Nanobody recognition of a T9SS type A sorting domain-containing protein

One phenylalanine stands out in the modelled site on this T9SS type A sorting domain-containing protein from Bacteroidota: all three CDR loops of the starting nanobody gather around it. Every structure and outcome here is computed rather than measured, and may be mistaken.

Target sequence: MSSDTLYITNKTNGPLHAVISDKVTGSNVMTCELQPGPNEIAITALNSGAYMFCLSDDNNDIFYQQKIIRD

Starting nanobody: QVQLQESGGGLVQAGGSLRLSCAASGGTYIPVMMGWFRQAPGKEREFVAASIALGGSTYYADSVRGRFTISRDNAKNTVYLEMNSLKPEDTAVYYCAALYVRPLGPGGLDVELFWGQGTQVTVSS

A model of the two together, with the target as the first chain:
């Protein structure tokens, strides 16, 4: 889905880690920590292309991933 | 709405074994992580074990590593805790927890943790 901002509500009681990587190169292009509550991640700086959005815990184990397409 | 139902608790002598189960129901999505916490009287709830659906990774608190084994049946949205070599200090109410990620439209996500009602485990000396 094309979007300029990711809106992630962390309804847990601890921080989560978000990573966006380029699907072609595998390089991490953005990282951030998501505190409990609402979080906004602006992705306007990302070039057109395909990306993987990943959420992980403090041990860097990925528990969720989703493809993002920037037009 | 998500509901978690624990079972398998009870009274057991030190050195014995129990198997806990937790079934998740009522959600549109499968949980991305399921696990167990426990709370002894007068103490804070502490982490015991967790299983991540993606990739199958498992985690254990140091106090239970080597004695407890977590496993997961994704078809049933059920997590199990095999507890061996039980000690009196394992006495606690054991709570199942499940983590869900729910898409909420373009670019939106909720990440939410749900808890079961708890099942009592009592280990006598």
């Amino acid at each position: 889905m094309s979007s300029d901002t990711l809106y992630i509500t962390n309804k847990t009681n601890g921080p989560l880690h978000a990573v966006i990587s380029d699907k072609v190169t595998g390089s991490n292009v953005m990282t951030c920590e998501l505190q409990p509550g609402p979080n906004e991640i602006a992705i306007t700086a990302l070039n057109s292309g395909a990306y993987m959005f990943c959420l992980s815990d403090d041990n860097n184990d990925i528990f969720y991933q989703q493809k993002i397409i920037r037009d | 709405q998500v509901q978690l139902q624990e079972s398998g608790g009870g009274l057991v002598q030190a050195g014995g074994s129990l198997r806990l189960s937790c079934a998740a129901s009522g959600g549109t999505y499968i949980p991305v992580m399921m696990g167990w916490f426990r709370q002894a009287p007068g103490k804070e709830r502490e982490f015991v074990a967790a299983s991540i659906a993606l990739g199958g990774s498992t985690y254990y608190a140091d106090s239970v590593r080597g004695r407890f084994t977590i496993s997961r049946d994704n078809a049933k949205n059920t997590v199990y805790l095999e507890m061996n070599s039980l000690k009196p200090e394992d006495t606690a109410v054991y709570y199942c927890a499940a983590l869900y990620v729910r898409p909420l439209g373009p670019g939106g996500l909720d990440v939410e943790l749900f808890w079961g009602q708890g099942t009592q485990v009592t280990v006598s000396s």

Numbering is sequential along each chain, not by an antibody scheme. The phenylalanine, target F63, meets binder V32 and M33 in CDR1, I52 and L54 in CDR2, and L99 and V101 in CDR3. Further along CDR3, binder G107, L109 and V111 form backbone hydrogen bonds with target Y7, T9 and K11. Each step edits the incumbent, the best binder so far, and is judged against it.

1. L54R, in CDR2, is predicted to destabilize the complex. Leucine lies against target I62, F63 and Q65, whereas arginine contacts only Q65, adding a hydrogen bond. Binder V101 also loses target F63. The polar bond probably does not repay the lost nonpolar contact.

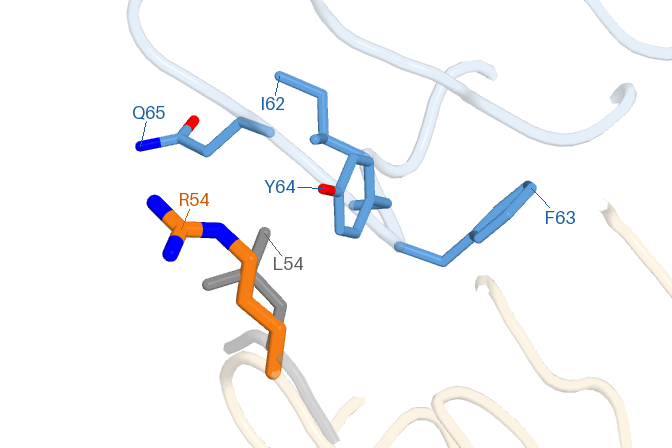
L54R, with the old side chain in gray, the new in orange, and target I62, F63, Y64 and Q65 in blue. Dashes in these pictures mark polar contacts in a single prediction; the text goes by what most predictions agree on, which may be fewer bonds.

2. D110E with V111I, in CDR3, is computed to be favorable, and both edits carry forward. Isoleucine keeps the backbone bonds and the contact with target L16, and also reaches target I8 and L55. Glutamate retains the salt bridge to target K11 but drops a hydrogen bond to T9. That lysine gains a bridge from binder E112 and is no longer near the like charge of binder R102. Fuller packing and better charge pairing may both contribute.

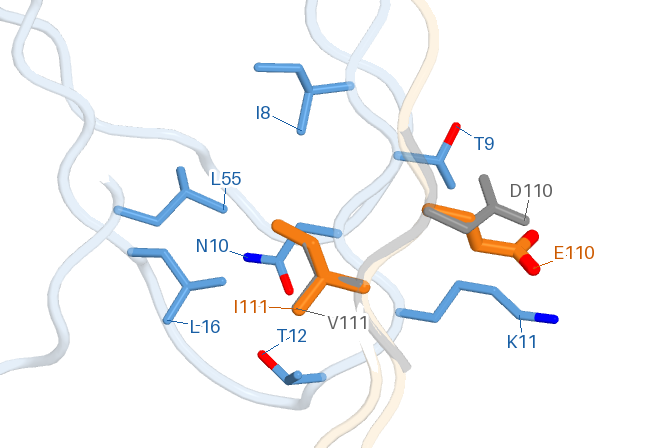
V111I and D110E beside target I8, K11, L16 and L55.

3. Combining L109I and E112Y gives a variant that underperforms in silico. Residue 109 keeps its backbone bonds and still meets target I8 and F53, but loses Y64. Tyrosine rests against target K11 without glutamate's salt bridge. Either loss could be responsible.

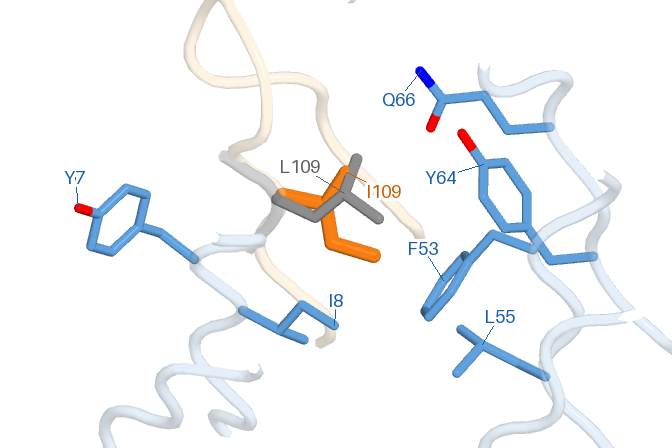
L109I among target I8, F53 and Y64.

4. L113N leaves predicted stability about unchanged. This CDR3 leucine only grazes target K11 and T12, and asparagine settles against T12. The position seems too peripheral for the exchange to matter, and the incumbent stays.

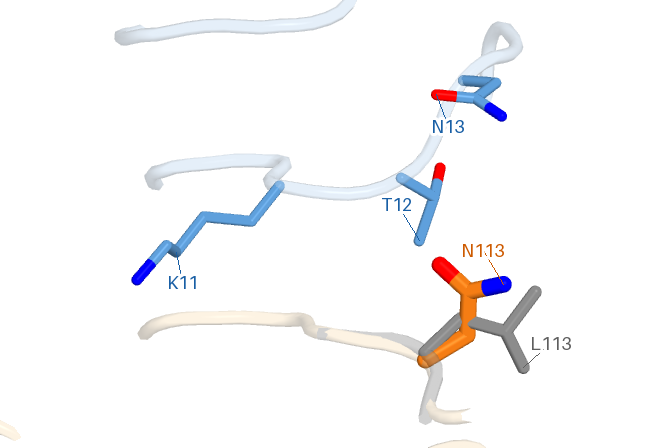
L113N near target K11, T12 and N13.

5. The CDR2 pair I52S and Y59H is computed to be roughly neutral and is not kept. Serine gives up most of isoleucine's contact with target F63. Histidine stays against target D61, but the hydrogen bond moves from D61 to target D57. The effects may be small or may cancel.

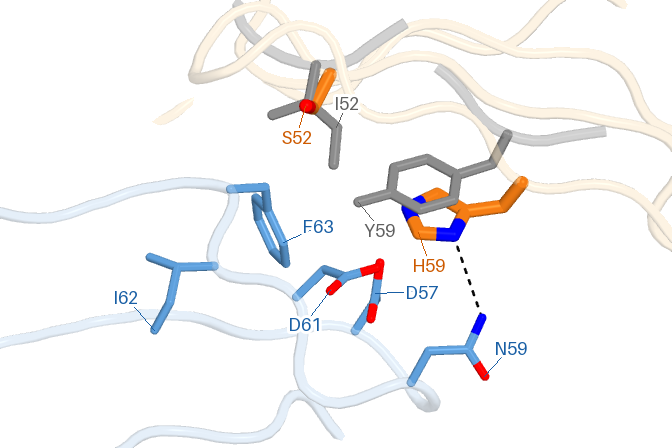
Y59H and I52S with target D57, D61 and F63.

6. V32I with I111W is predicted to destabilize the complex severely. No reliable pose emerges, so new contacts cannot be read. In the incumbent, V32 touches target F63 and I111 fits among target I8, L16 and L55. Tryptophan is plausibly too bulky there, although the CDR1 edit may share the blame.

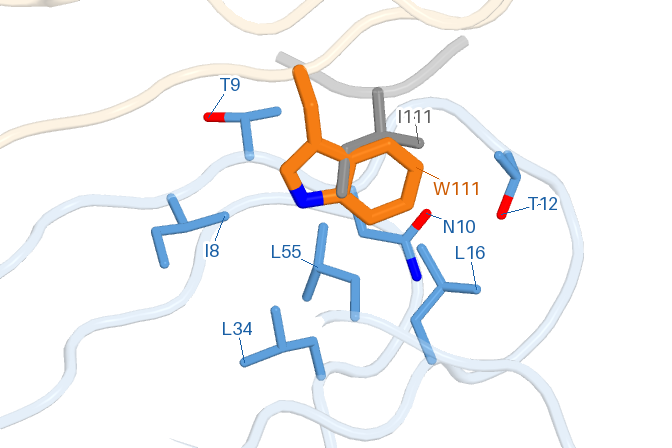
I111W amid target I8, L16, L34 and L55.

7. G108S and E112K together perform about level with the incumbent in silico, and it stays. Residue 108 skims target Y7 either way. Lysine still touches target K11 but cannot form the salt bridge, and binder L109 loses target F53. The contacts do not explain this tolerance, which suggests that the bridge from 112 is dispensable.

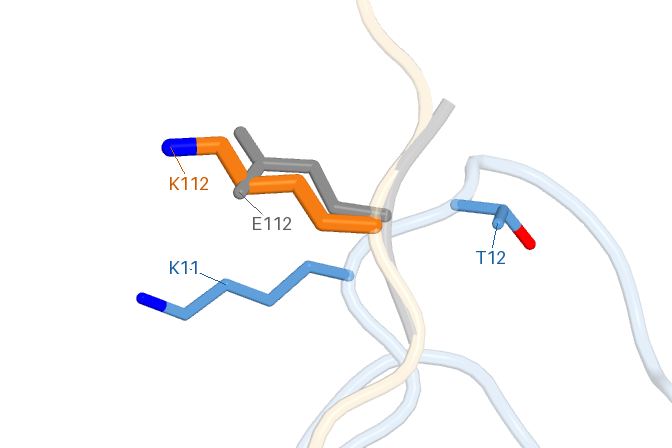
E112K next to target K11 and T12.

8. V32F plus L54F is computed to be strongly unfavorable, with no dependable bound arrangement. Both original side chains touch target F63, and the leucine also spans target I62, Y64 and Q65. Two added rings may overcrowd a patch that is already well surrounded.

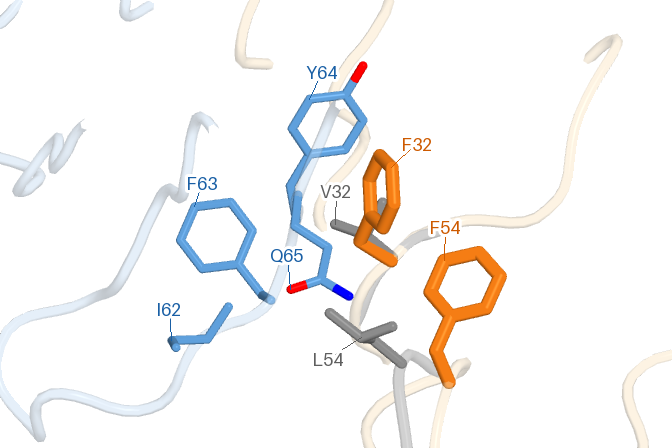
L54F and V32F overlaid on the incumbent's pose, with target I62, F63, Y64 and Q65.

9. With G108W and I111N, the binder underperforms badly in silico, and its placement is uncertain. Asparagine would put a polar amide where isoleucine meets target I8, L16 and L55, which offer no side-chain hydrogen bonds. Replacing the flexible glycine near target Y7 could add to the cost.

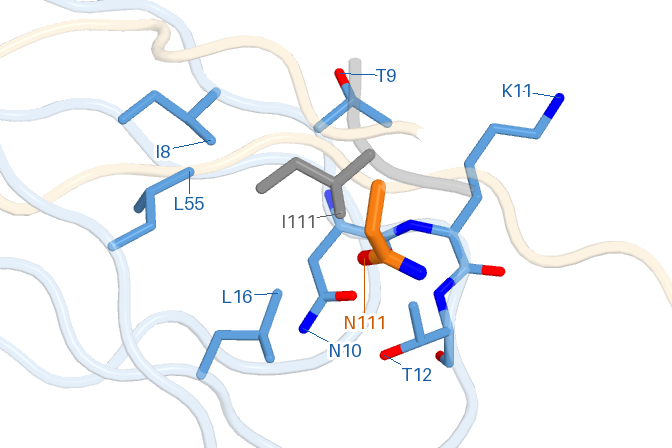
I111N overlaid on the incumbent's pose, near target I8, L16 and L55.

10. L54Y alone is computed to be unfavorable. Of leucine's contacts along target I62 to Q65, tyrosine preserves only Q65. The resemblance to arginine in step 1 suggests that this surface suits a compact aliphatic group better than a longer, more polar one.

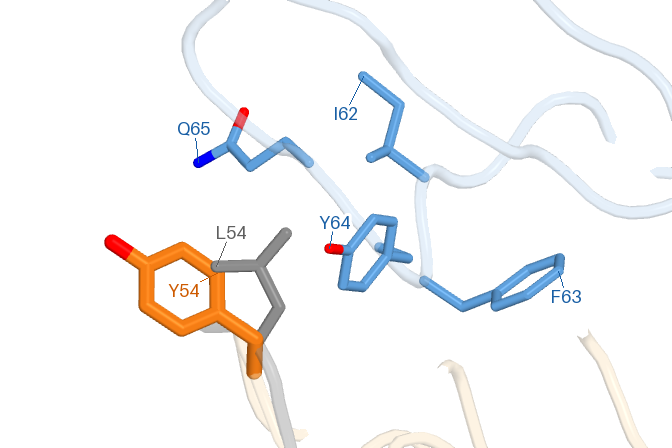
L54Y alongside target I62, F63, Y64 and Q65.

11. Together, the CDR3 edits L99F and G108W are predicted to destabilize the complex. Phenylalanine keeps target F63 and adds L16, tryptophan leans on target Y7, and binder V32 gains target Y64. However, binder Y59 loses its hydrogen bond to target D61, and binder R102 approaches the positive target K11. These polar costs may outweigh the added packing.

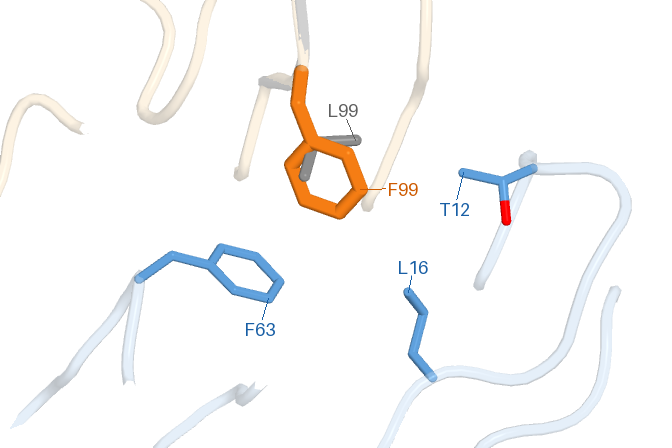
L99F with target T12, L16 and F63.

12. For G108N with I111S, the computed effect is highly unfavorable, and no trustworthy pose results. Serine is probably too small and polar to replace isoleucine against target I8, L16 and L55. Since other edits at 108 do less harm in steps 7 and 11, suspicion falls mainly on 111.

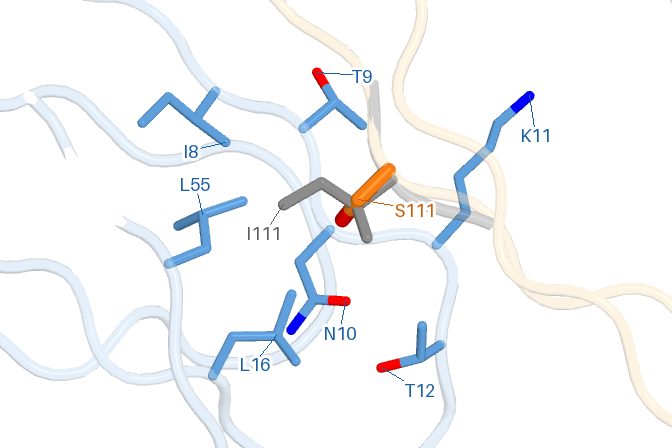
I111S facing target I8, L16 and L55.

13. L54G paired with I111L underperforms by a wide margin in silico. Glycine has no lasting contact with the target stretch from I62 to Q65. Leucine at 111 keeps the backbone bonds and target L16 and L55, but trades I8 for N10. New contacts from binder E110 and L113 to target T9 and T12, respectively, apparently cannot compensate.

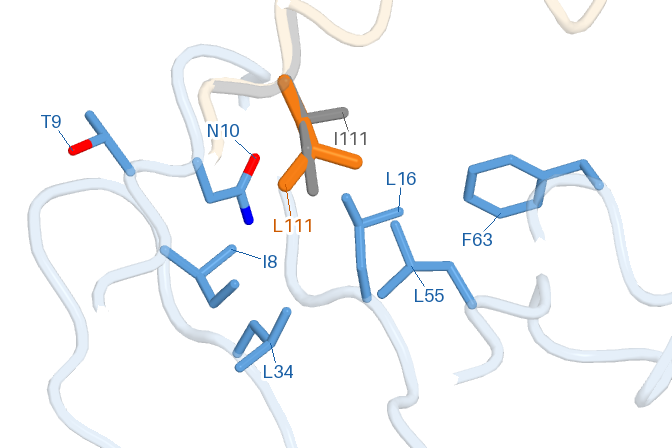
I111L among target I8, N10, L16 and L55.

14. I111L, now with E112Q, is predicted to destabilize the complex. Leucine again loses target I8, this time touching F63, and glutamine forfeits the salt bridge to target K11. Given step 7, side-chain shape at 111 is the likelier cause. The smaller penalty than in step 13 also suggests that binder L54 matters.

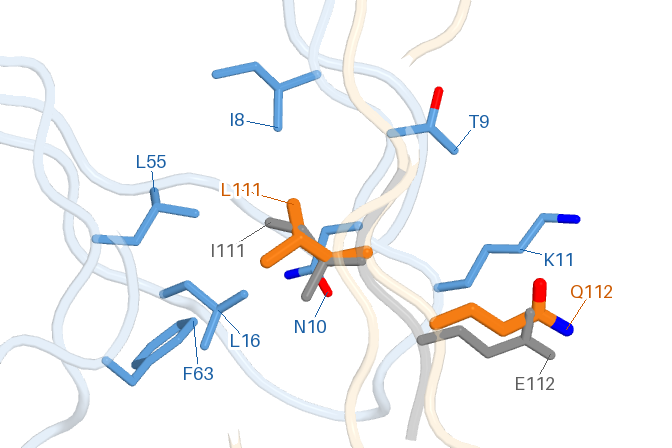
I111L and E112Q with target I8, K11, L16 and F63.

15. The combination of G107S and L109I is computed to be unfavorable. Serine keeps the backbone bond to target Y7 and adds hydrogen bonds to target S3 and the T5 backbone. Isoleucine loses target Y64, as in step 3. The new bonds may gain little over bonds to water, and β-branching at 109 may fit poorly.

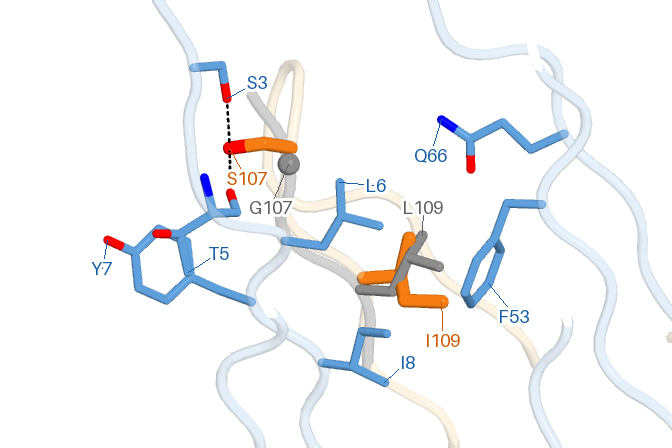
L109I and G107S near target S3, T5, Y7, I8 and F53.

16. L109G is predicted to stabilize the complex and enters the incumbent. Glycine keeps the backbone bonds to target Y7 and T9 while giving up leucine's contacts with target I8, F53 and Y64. Binder L104 now lies against target L6, I8 and F53, and binder G107 loses its bond to target Y7. Removing one side chain apparently lets the loop seat another more effectively.

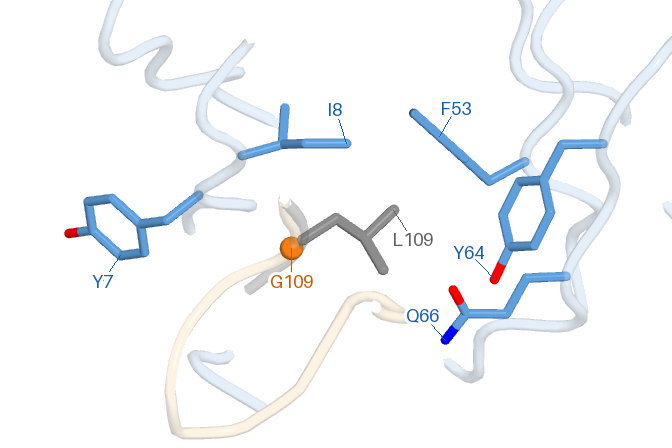
L109G beside target Y7, I8, F53 and Y64.

17. With G55T and Y59R in CDR2, the variant outperforms the incumbent in silico and replaces it. Tyrosine's hydrogen bond to target D61 gives way to arginine's salt bridges with target D57 and D61, plus contact with target N59. Threonine merely brushes target I62, where glycine has no steady contact. Charge complementarity is the likelier explanation, although neither edit is tested alone.

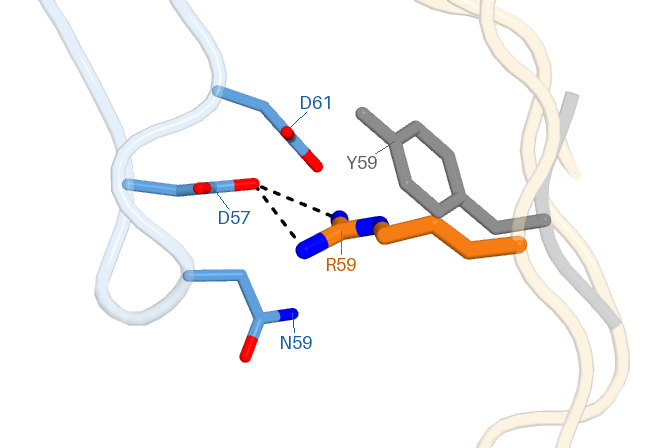
Y59R with target D57, N59 and D61.

18. G109I is computed to be unfavorable, so glycine stays. Isoleucine takes up target I8 and F53, and binder G107 regains its bond to target Y7. Meanwhile, binder L104 loses target L6 and I8, and binder V101 loses target L55. Residues 104 and 109 appear to compete for one hydrophobic surface.

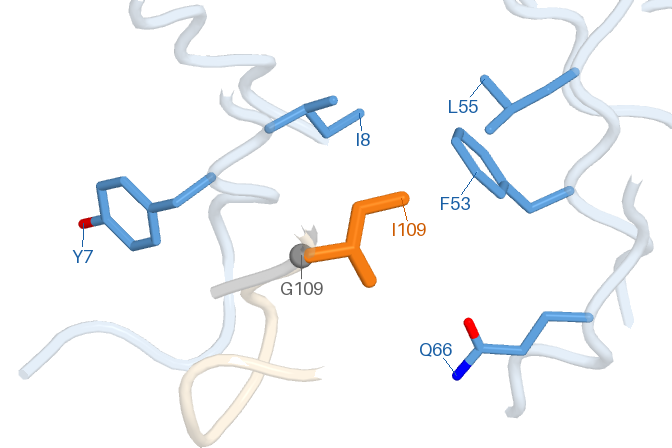
G109I near target Y7, I8, F53 and L55.

The best design comes from step 17. It carries G55T, Y59R, L109G, D110E and V111I, far outperforms the starting nanobody in silico, and has a confidently predicted interface.

Final nanobody: QVQLQESGGGLVQAGGSLRLSCAASGGTYIPVMMGWFRQAPGKEREFVAASIALTGSTRYADSVRGRFTISRDNAKNTVYLEMNSLKPEDTAVYYCAALYVRPLGPGGGEIELFWGQGTQVTVSS

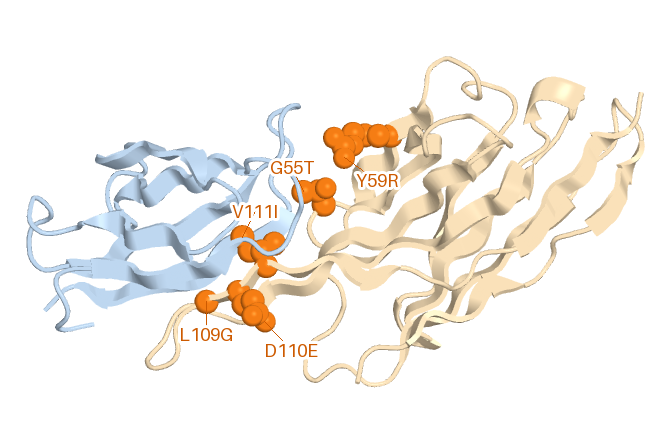
The whole final complex, with the target in pale blue, the binder in pale orange, and side chains that differ from the start as orange spheres.

Against this target, the predictions favor a CDR3 whose backbone at 109 and 111 pairs with target Y7, T9 and K11. Isoleucine at 111 best suits the nonpolar cluster of target I8, L16 and L55, while glycine at 109 appears to leave room for binder L104 against target L6, I8 and F53. Around target F63, they favor retaining the nonaromatic, hydrophobic binder residues V32, M33, L99 and especially L54. Charges complete the modelled fit: binder R59 faces target D57 and D61, and binder E110 and the more replaceable E112 face target K11.

The predictions disfavor arginine or tyrosine at 54 and isoleucine at 109. On the evidence of paired edits, they also discourage glycine at 54, extra rings around target F63, and polar, oversized or differently branched side chains at 111. An added contact is best judged together with whatever it displaces.